Biochemist: The target is a tetratricopeptide repeat protein from the Alteromonas/Salinimonas group: MMKSPALDPKHKQWLQVNPEIARKQRAELHNLAQQYQQAGQPEEAIIQAEKALDTAHAVIVALRNPQTSAQTISEDFIAYAALTIYLASRYAEADRQPAADALYEQNQQQLMALTPLYASEPELATLIHSVVQGLAKQPPANTVPGAAGLH

The starting design is a 73-residue minibinder: SSKRIKRYMLRIMEEMIEDMKSSGDVKDPPFKKMLRFLLRVLENLREQSPDDPDEELRRRARELIKEVKKLLN

Where do they meet?

Structural biologist: On a largely helical surface. The binder's first helix lies against target Q71, S74, E75, I78, E123 and L127. Its second runs from target Y86 and R90, across a hydrophobic patch around I85 and V131, to S130. None of these binders has been made or assayed; all structures and outcomes are computed. Each mutant is compared with the template, meaning the best design so far.

Biochemist: Would the S1P mutant bind less well than the starting template?

Structural biologist: No, it is predicted to bind about as well. The binder's terminal serine only grazes target E123, and proline makes no lasting contact, so little seems at stake. The template stays.

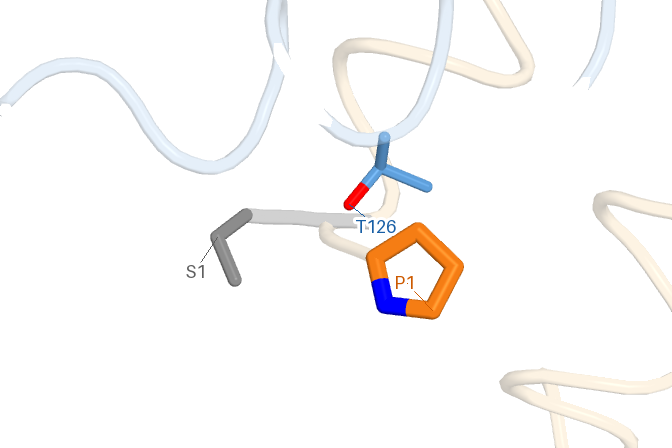
S1P near target T126, with the old side chain gray, the new one orange and target residues blue. The close-ups each come from a single predicted structure, whose polar contacts are dashed; the discussion ignores those that don't recur across predictions.

Biochemist: How does D28W stack up against the template?

Structural biologist: Far behind in predicted binding. D28, in a binder loop, forms a salt bridge with target R90, despite lying near the like-charged E93. Tryptophan is bulky and cannot pair charges, which may explain the drop, though the mutant cannot be placed reliably.

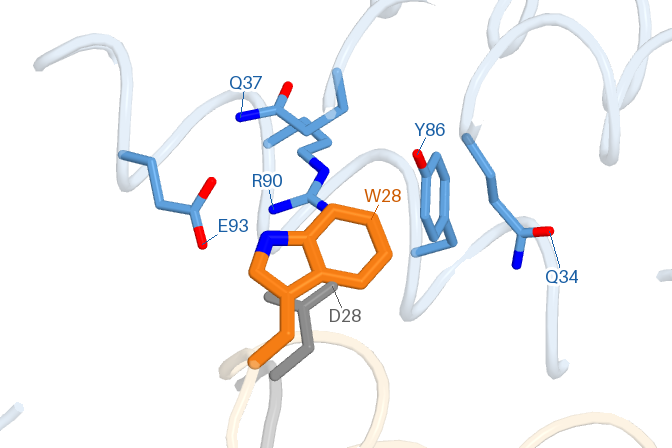
D28W laid onto the earlier design's pose, with target Y86, R90 and E93.

Biochemist: What does L45N do to binding?

Structural biologist: Predicted binding weakens. L45, on the binder's second helix, rests against target S130. Asparagine is more polar and less suited to a helix, either of which could matter, but its position in the complex is uncertain.

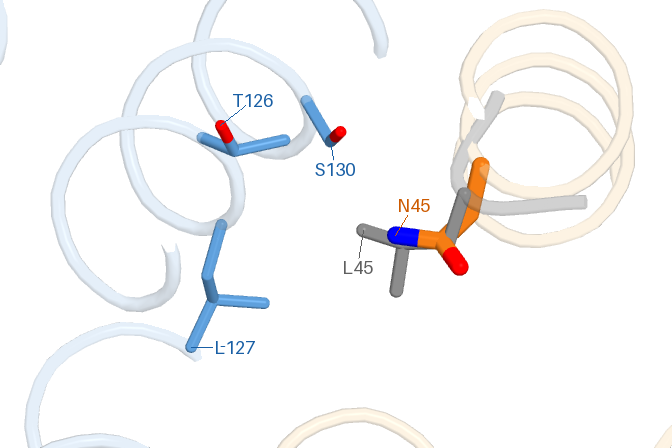
L45N beside target T126, L127 and S130.

Biochemist: Is the effect of F37V on affinity positive, negative or null?

Structural biologist: Strongly negative, by prediction. The F37 ring on the second helix sits among target I78, A81, I85, V131, G134 and L135. Valine is probably too short to fill that hydrophobic patch, and no dependable binding arrangement emerges.

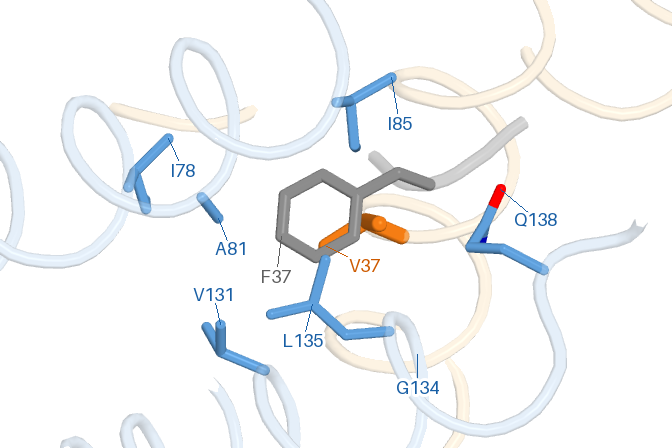
F37V amid target I78, A81, I85, V131, G134 and L135.

Biochemist: Back in the loop, would D28Q bind less well?

Structural biologist: Yes, much less well is the prediction, with the placement again in doubt. Glutamine is far smaller than tryptophan and still polar. Both remove the negative charge, so I infer that the salt bridge to target R90 matters.

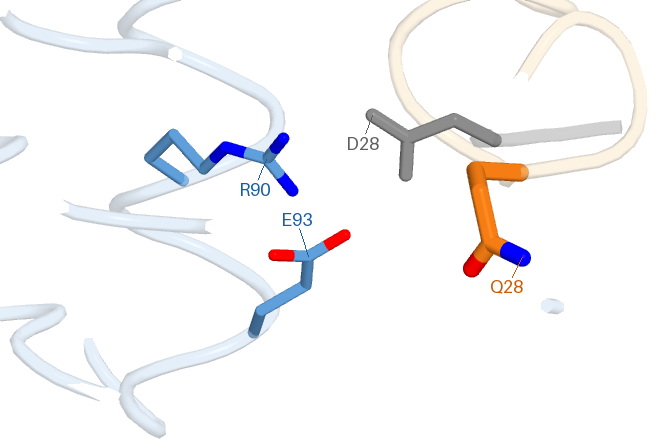
D28Q laid onto the earlier design's pose, with target R90 and E93.

Biochemist: How does Y8Q compare with the template?

Structural biologist: Its computed binding falls far behind. Y8, on the binder's first helix, lies against target A70 and Q71. Glutamine can hydrogen-bond but lacks the ring's broad packing surface. That is a tentative explanation, since the mutant's pose is unreliable.

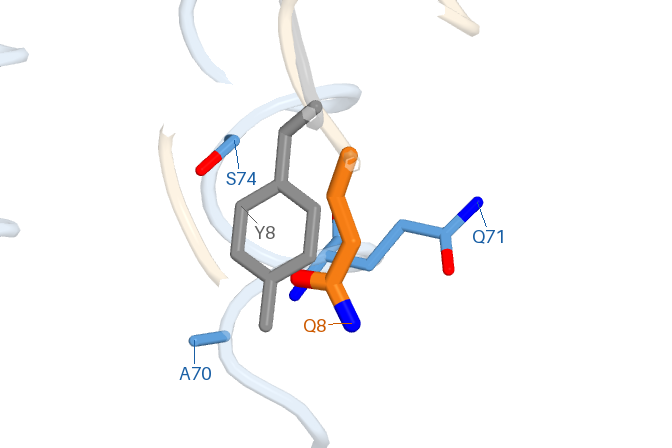
Y8Q beside target A70, Q71 and S74.

Biochemist: What is the consequence of N44Y?

Structural biologist: Weaker predicted binding. N44, on the second helix, only brushes target S130, Q133, G134 and K137. With tyrosine the complex is too uncertain for contacts to explain the loss, so the substitution is not kept.

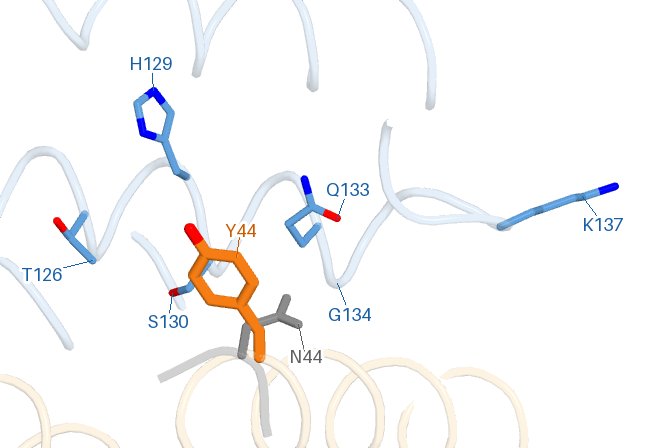
N44Y near target H129, S130, Q133, G134 and K137.

Biochemist: Which way does S23E move affinity?

Structural biologist: Downward, in the prediction. S23, on the first helix, hardly reaches target Q38, and glutamate finds no steady partner. The contacts do not account for this result.

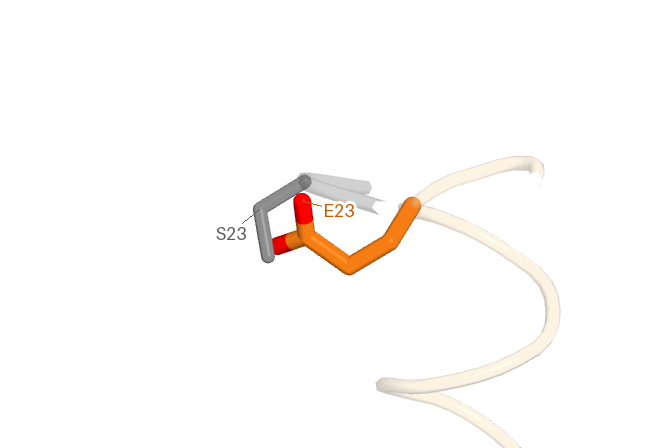
S23E, with no target residue close enough to be drawn.

Biochemist: Would a mutant with both F37L and L38R bind less well?

Structural biologist: Yes, it is expected to bind far less well, and it has no trustworthy pose. Leucine shrinks the side chain in the hydrophobic patch, while arginine puts a charge where binder L38 skims target I78. The result echoes F37V, but either substitution could be responsible.

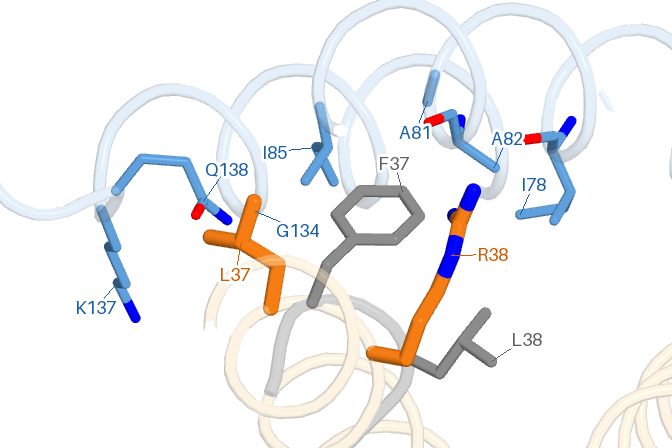
F37L and L38R laid onto the earlier design's pose, with target I78, A81, A82 and I85.

Biochemist: Where does S2A with K33A stand against the template?

Structural biologist: Ahead in predicted binding, so this becomes the template. On the first helix, position 2 loses a backbone hydrogen bond to target E123. On the second, A33 still grazes target I85 and S89, but no longer Q138. Binder I5 gains target L124, while M9 and F37 lose target I78 and R40 loses target K137. Those contacts hardly explain a gain. Alanine may stabilize the helices, but neither substitution can be credited alone.

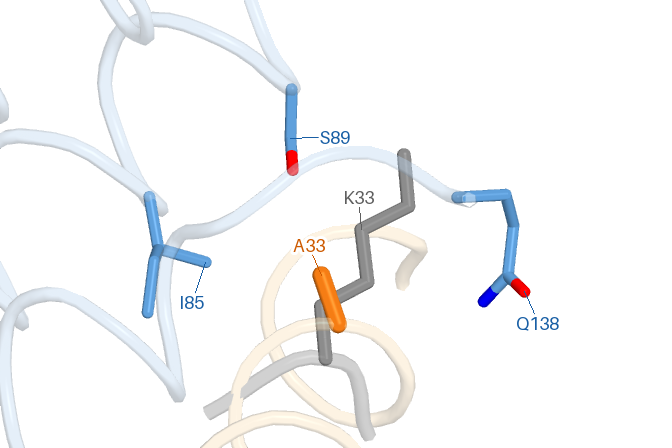
K33A beside target I85, S89 and Q138.

Biochemist: What happens to binding with M9S and M34Y together?

Structural biologist: It is modelled as weaker. M9, on the first helix, packs against target L127, which serine scarcely reaches. On the second helix, Y34 keeps methionine's contacts with target A82 and I85. Lost hydrophobic packing at position 9 is a plausible cause, though the bulkier tyrosine may contribute.

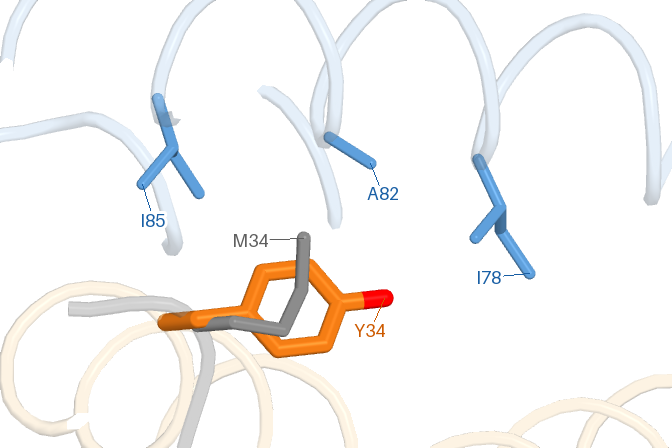
M34Y beside target I78, A82 and I85.

Biochemist: Is I12R positive, negative or neutral for affinity?

Structural biologist: Positive, as predicted, and it joins the template. I12, on the first helix, packs against target S74, E75 and I78. Arginine retains only E75 but adds a salt bridge to it, probably a better match for an acidic neighbor. Binder Y8 now also hydrogen-bonds to E75, and M9 regains target I78, although M34 loses target I85.

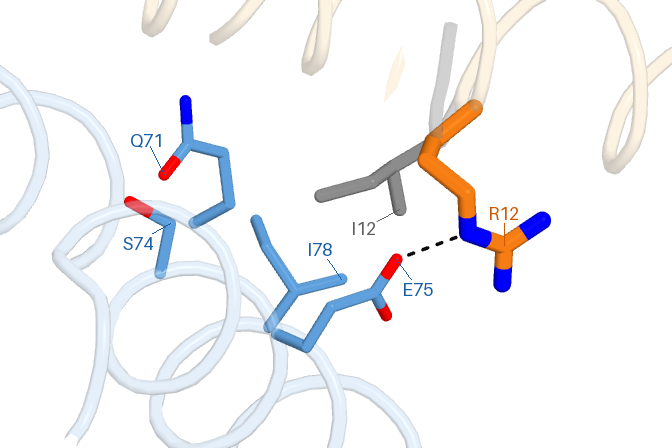
I12R beside target Q71, S74, E75 and I78.

Biochemist: Would K27I bind less well than this template?

Structural biologist: Yes, according to the prediction. Neither lysine nor isoleucine at this binder loop position holds a steady target contact, so the interface offers no explanation. The β-branched residue might disturb the loop that presents D28.

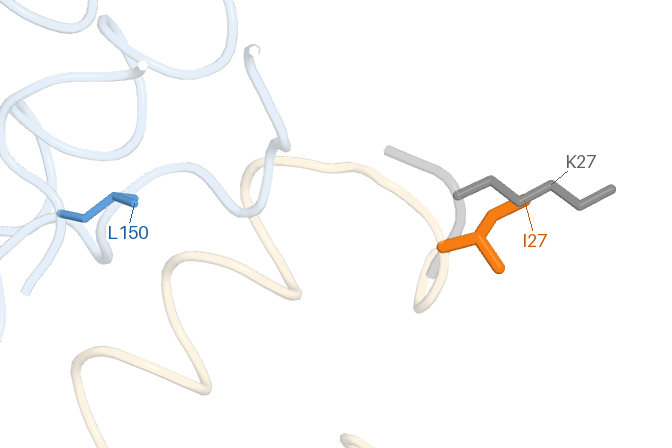
K27I with target L150.

Biochemist: How does N44Y fare on the current template?

Structural biologist: It comes out ahead in predicted binding and is carried forward. Here N44 packs only against target S130, whereas the tyrosine ring spans H129, S130 and Q133. Binder R40 also gains target Q133, M34 recovers I85, and I5 trades A70 for L127. The wider packing probably helps. The same substitution lost ground before S2A, K33A and I12R were present, so its value appears to depend on the background.

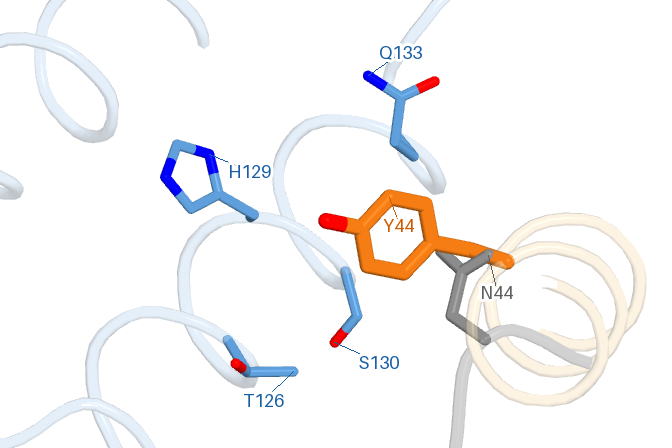
N44Y against target T126, H129, S130 and Q133.

Biochemist: What follows for binding from M9L?

Structural biologist: It is predicted to weaken. Leucine touches the same target residues as methionine, I78 and L127, and binder A2 even gains a backbone hydrogen bond to target E123. The contacts leave the loss unexplained; perhaps the flexible, unbranched methionine fits more snugly.

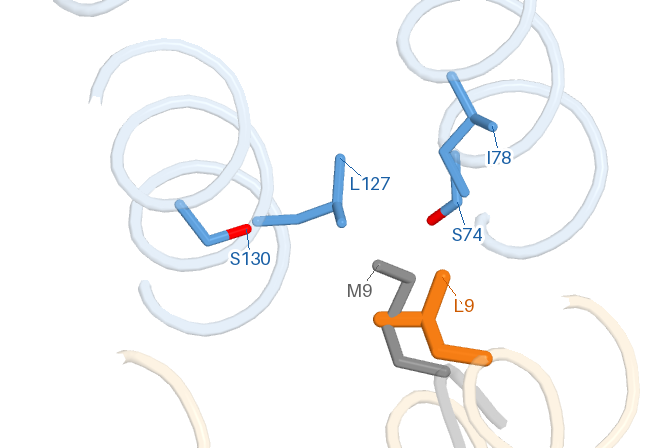
M9L near target S74, I78, L127 and S130.

Biochemist: And is the effect of Y8R on affinity positive, negative or null?

Structural biologist: The computed effect is sharply negative. In this template Y8 packs against target Q71 and S74 and hydrogen-bonds to E75. R8 keeps Q71 and forms a salt bridge with E75, but binder R12 loses its own, and I5 comes off target E123. The two arginines seem to compete for one carboxylate. Since Y8Q also fares badly, the ring itself probably matters too.

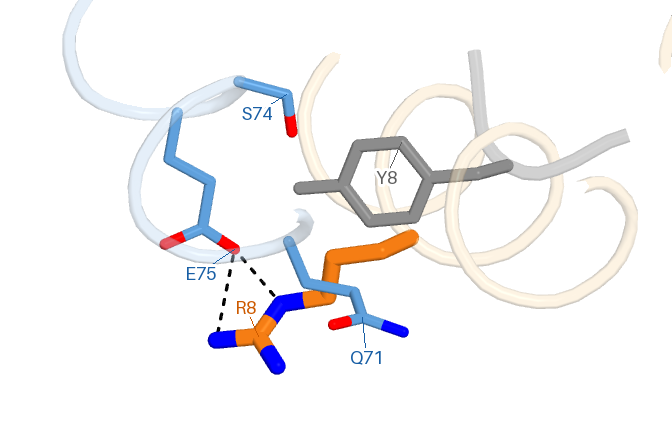
Y8R beside target Q71, S74 and E75.

Biochemist: Would M9L combined with P30D bind less well?

Structural biologist: Yes, weaker binding is predicted. L9 keeps target L127 but loses I78. P30, early in the second helix, packs against target Y86, S89 and R90. Aspartate exchanges that for a hydrogen bond to target Q37 and a salt bridge to R90, close to the like-charged E93. Binder D28 loses its bridge to R90, so one ion pair merely replaces another. M9L is already unfavorable alone, so P30D's share is unclear.

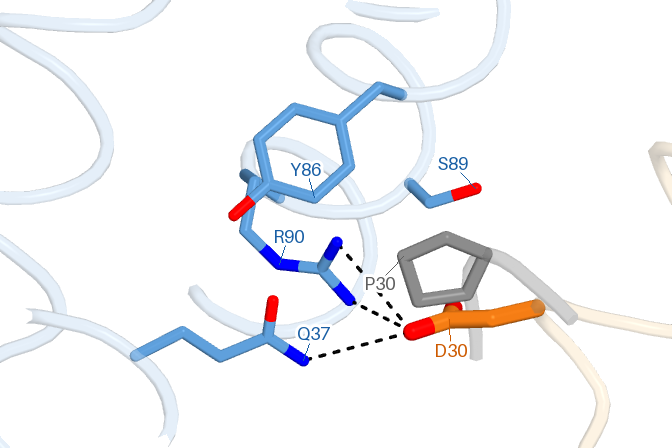
P30D near target Q37, Y86, S89 and R90.

Biochemist: Which design is best overall?

Structural biologist: The template carrying S2A, I12R, K33A and N44Y. It is predicted to bind far better than the starting design, with a confidently modelled interface. Its sequence is: SAKRIKRYMLRRMEEMIEDMKSSGDVKDPPFKAMLRFLLRVLEYLREQSPDDPDEELRRRARELIKEVKKLLN

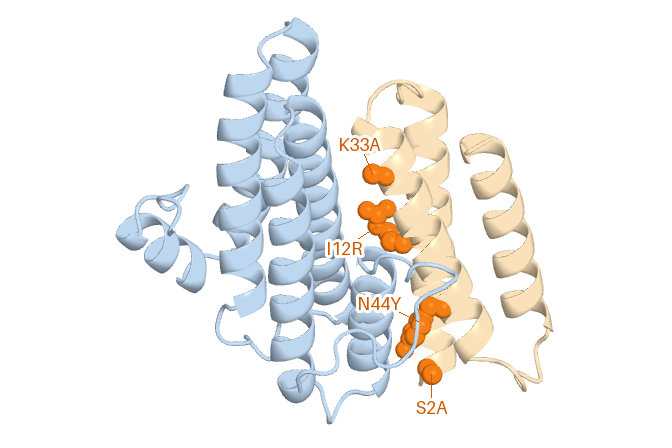
The final complex, with the target pale blue, the binder pale orange and the side chains that differ from the start as orange spheres.

Biochemist: So what does this target want from a binder?

Structural biologist: The predictions favor a hydrophobic center with a salt bridge on either side. The center is a large aromatic ring, binder F37, against target A81, I85, V131, G134 and L135, with M34 alongside and the flexible M9 reaching target I78 and L127. On one side, the acidic D28 pairs with target R90, while P30 packs nearby. On the other, R12 pairs with target E75, supported by the aromatic Y8. Around target S130, they favor a hydrophobic L45 and, in this background, tyrosine at binder position 44. The alanines at 2 and 33 are supported only as a pair.

They disfavor shrinking F37, neutralizing D28, removing the Y8 ring or replacing M9, even with leucine. A new salt bridge shows no benefit when it takes over the partner of an existing one, as at target E75 and R90. Even binder positions with little or no target contact, such as 23 and 27, can cost predicted affinity when changed.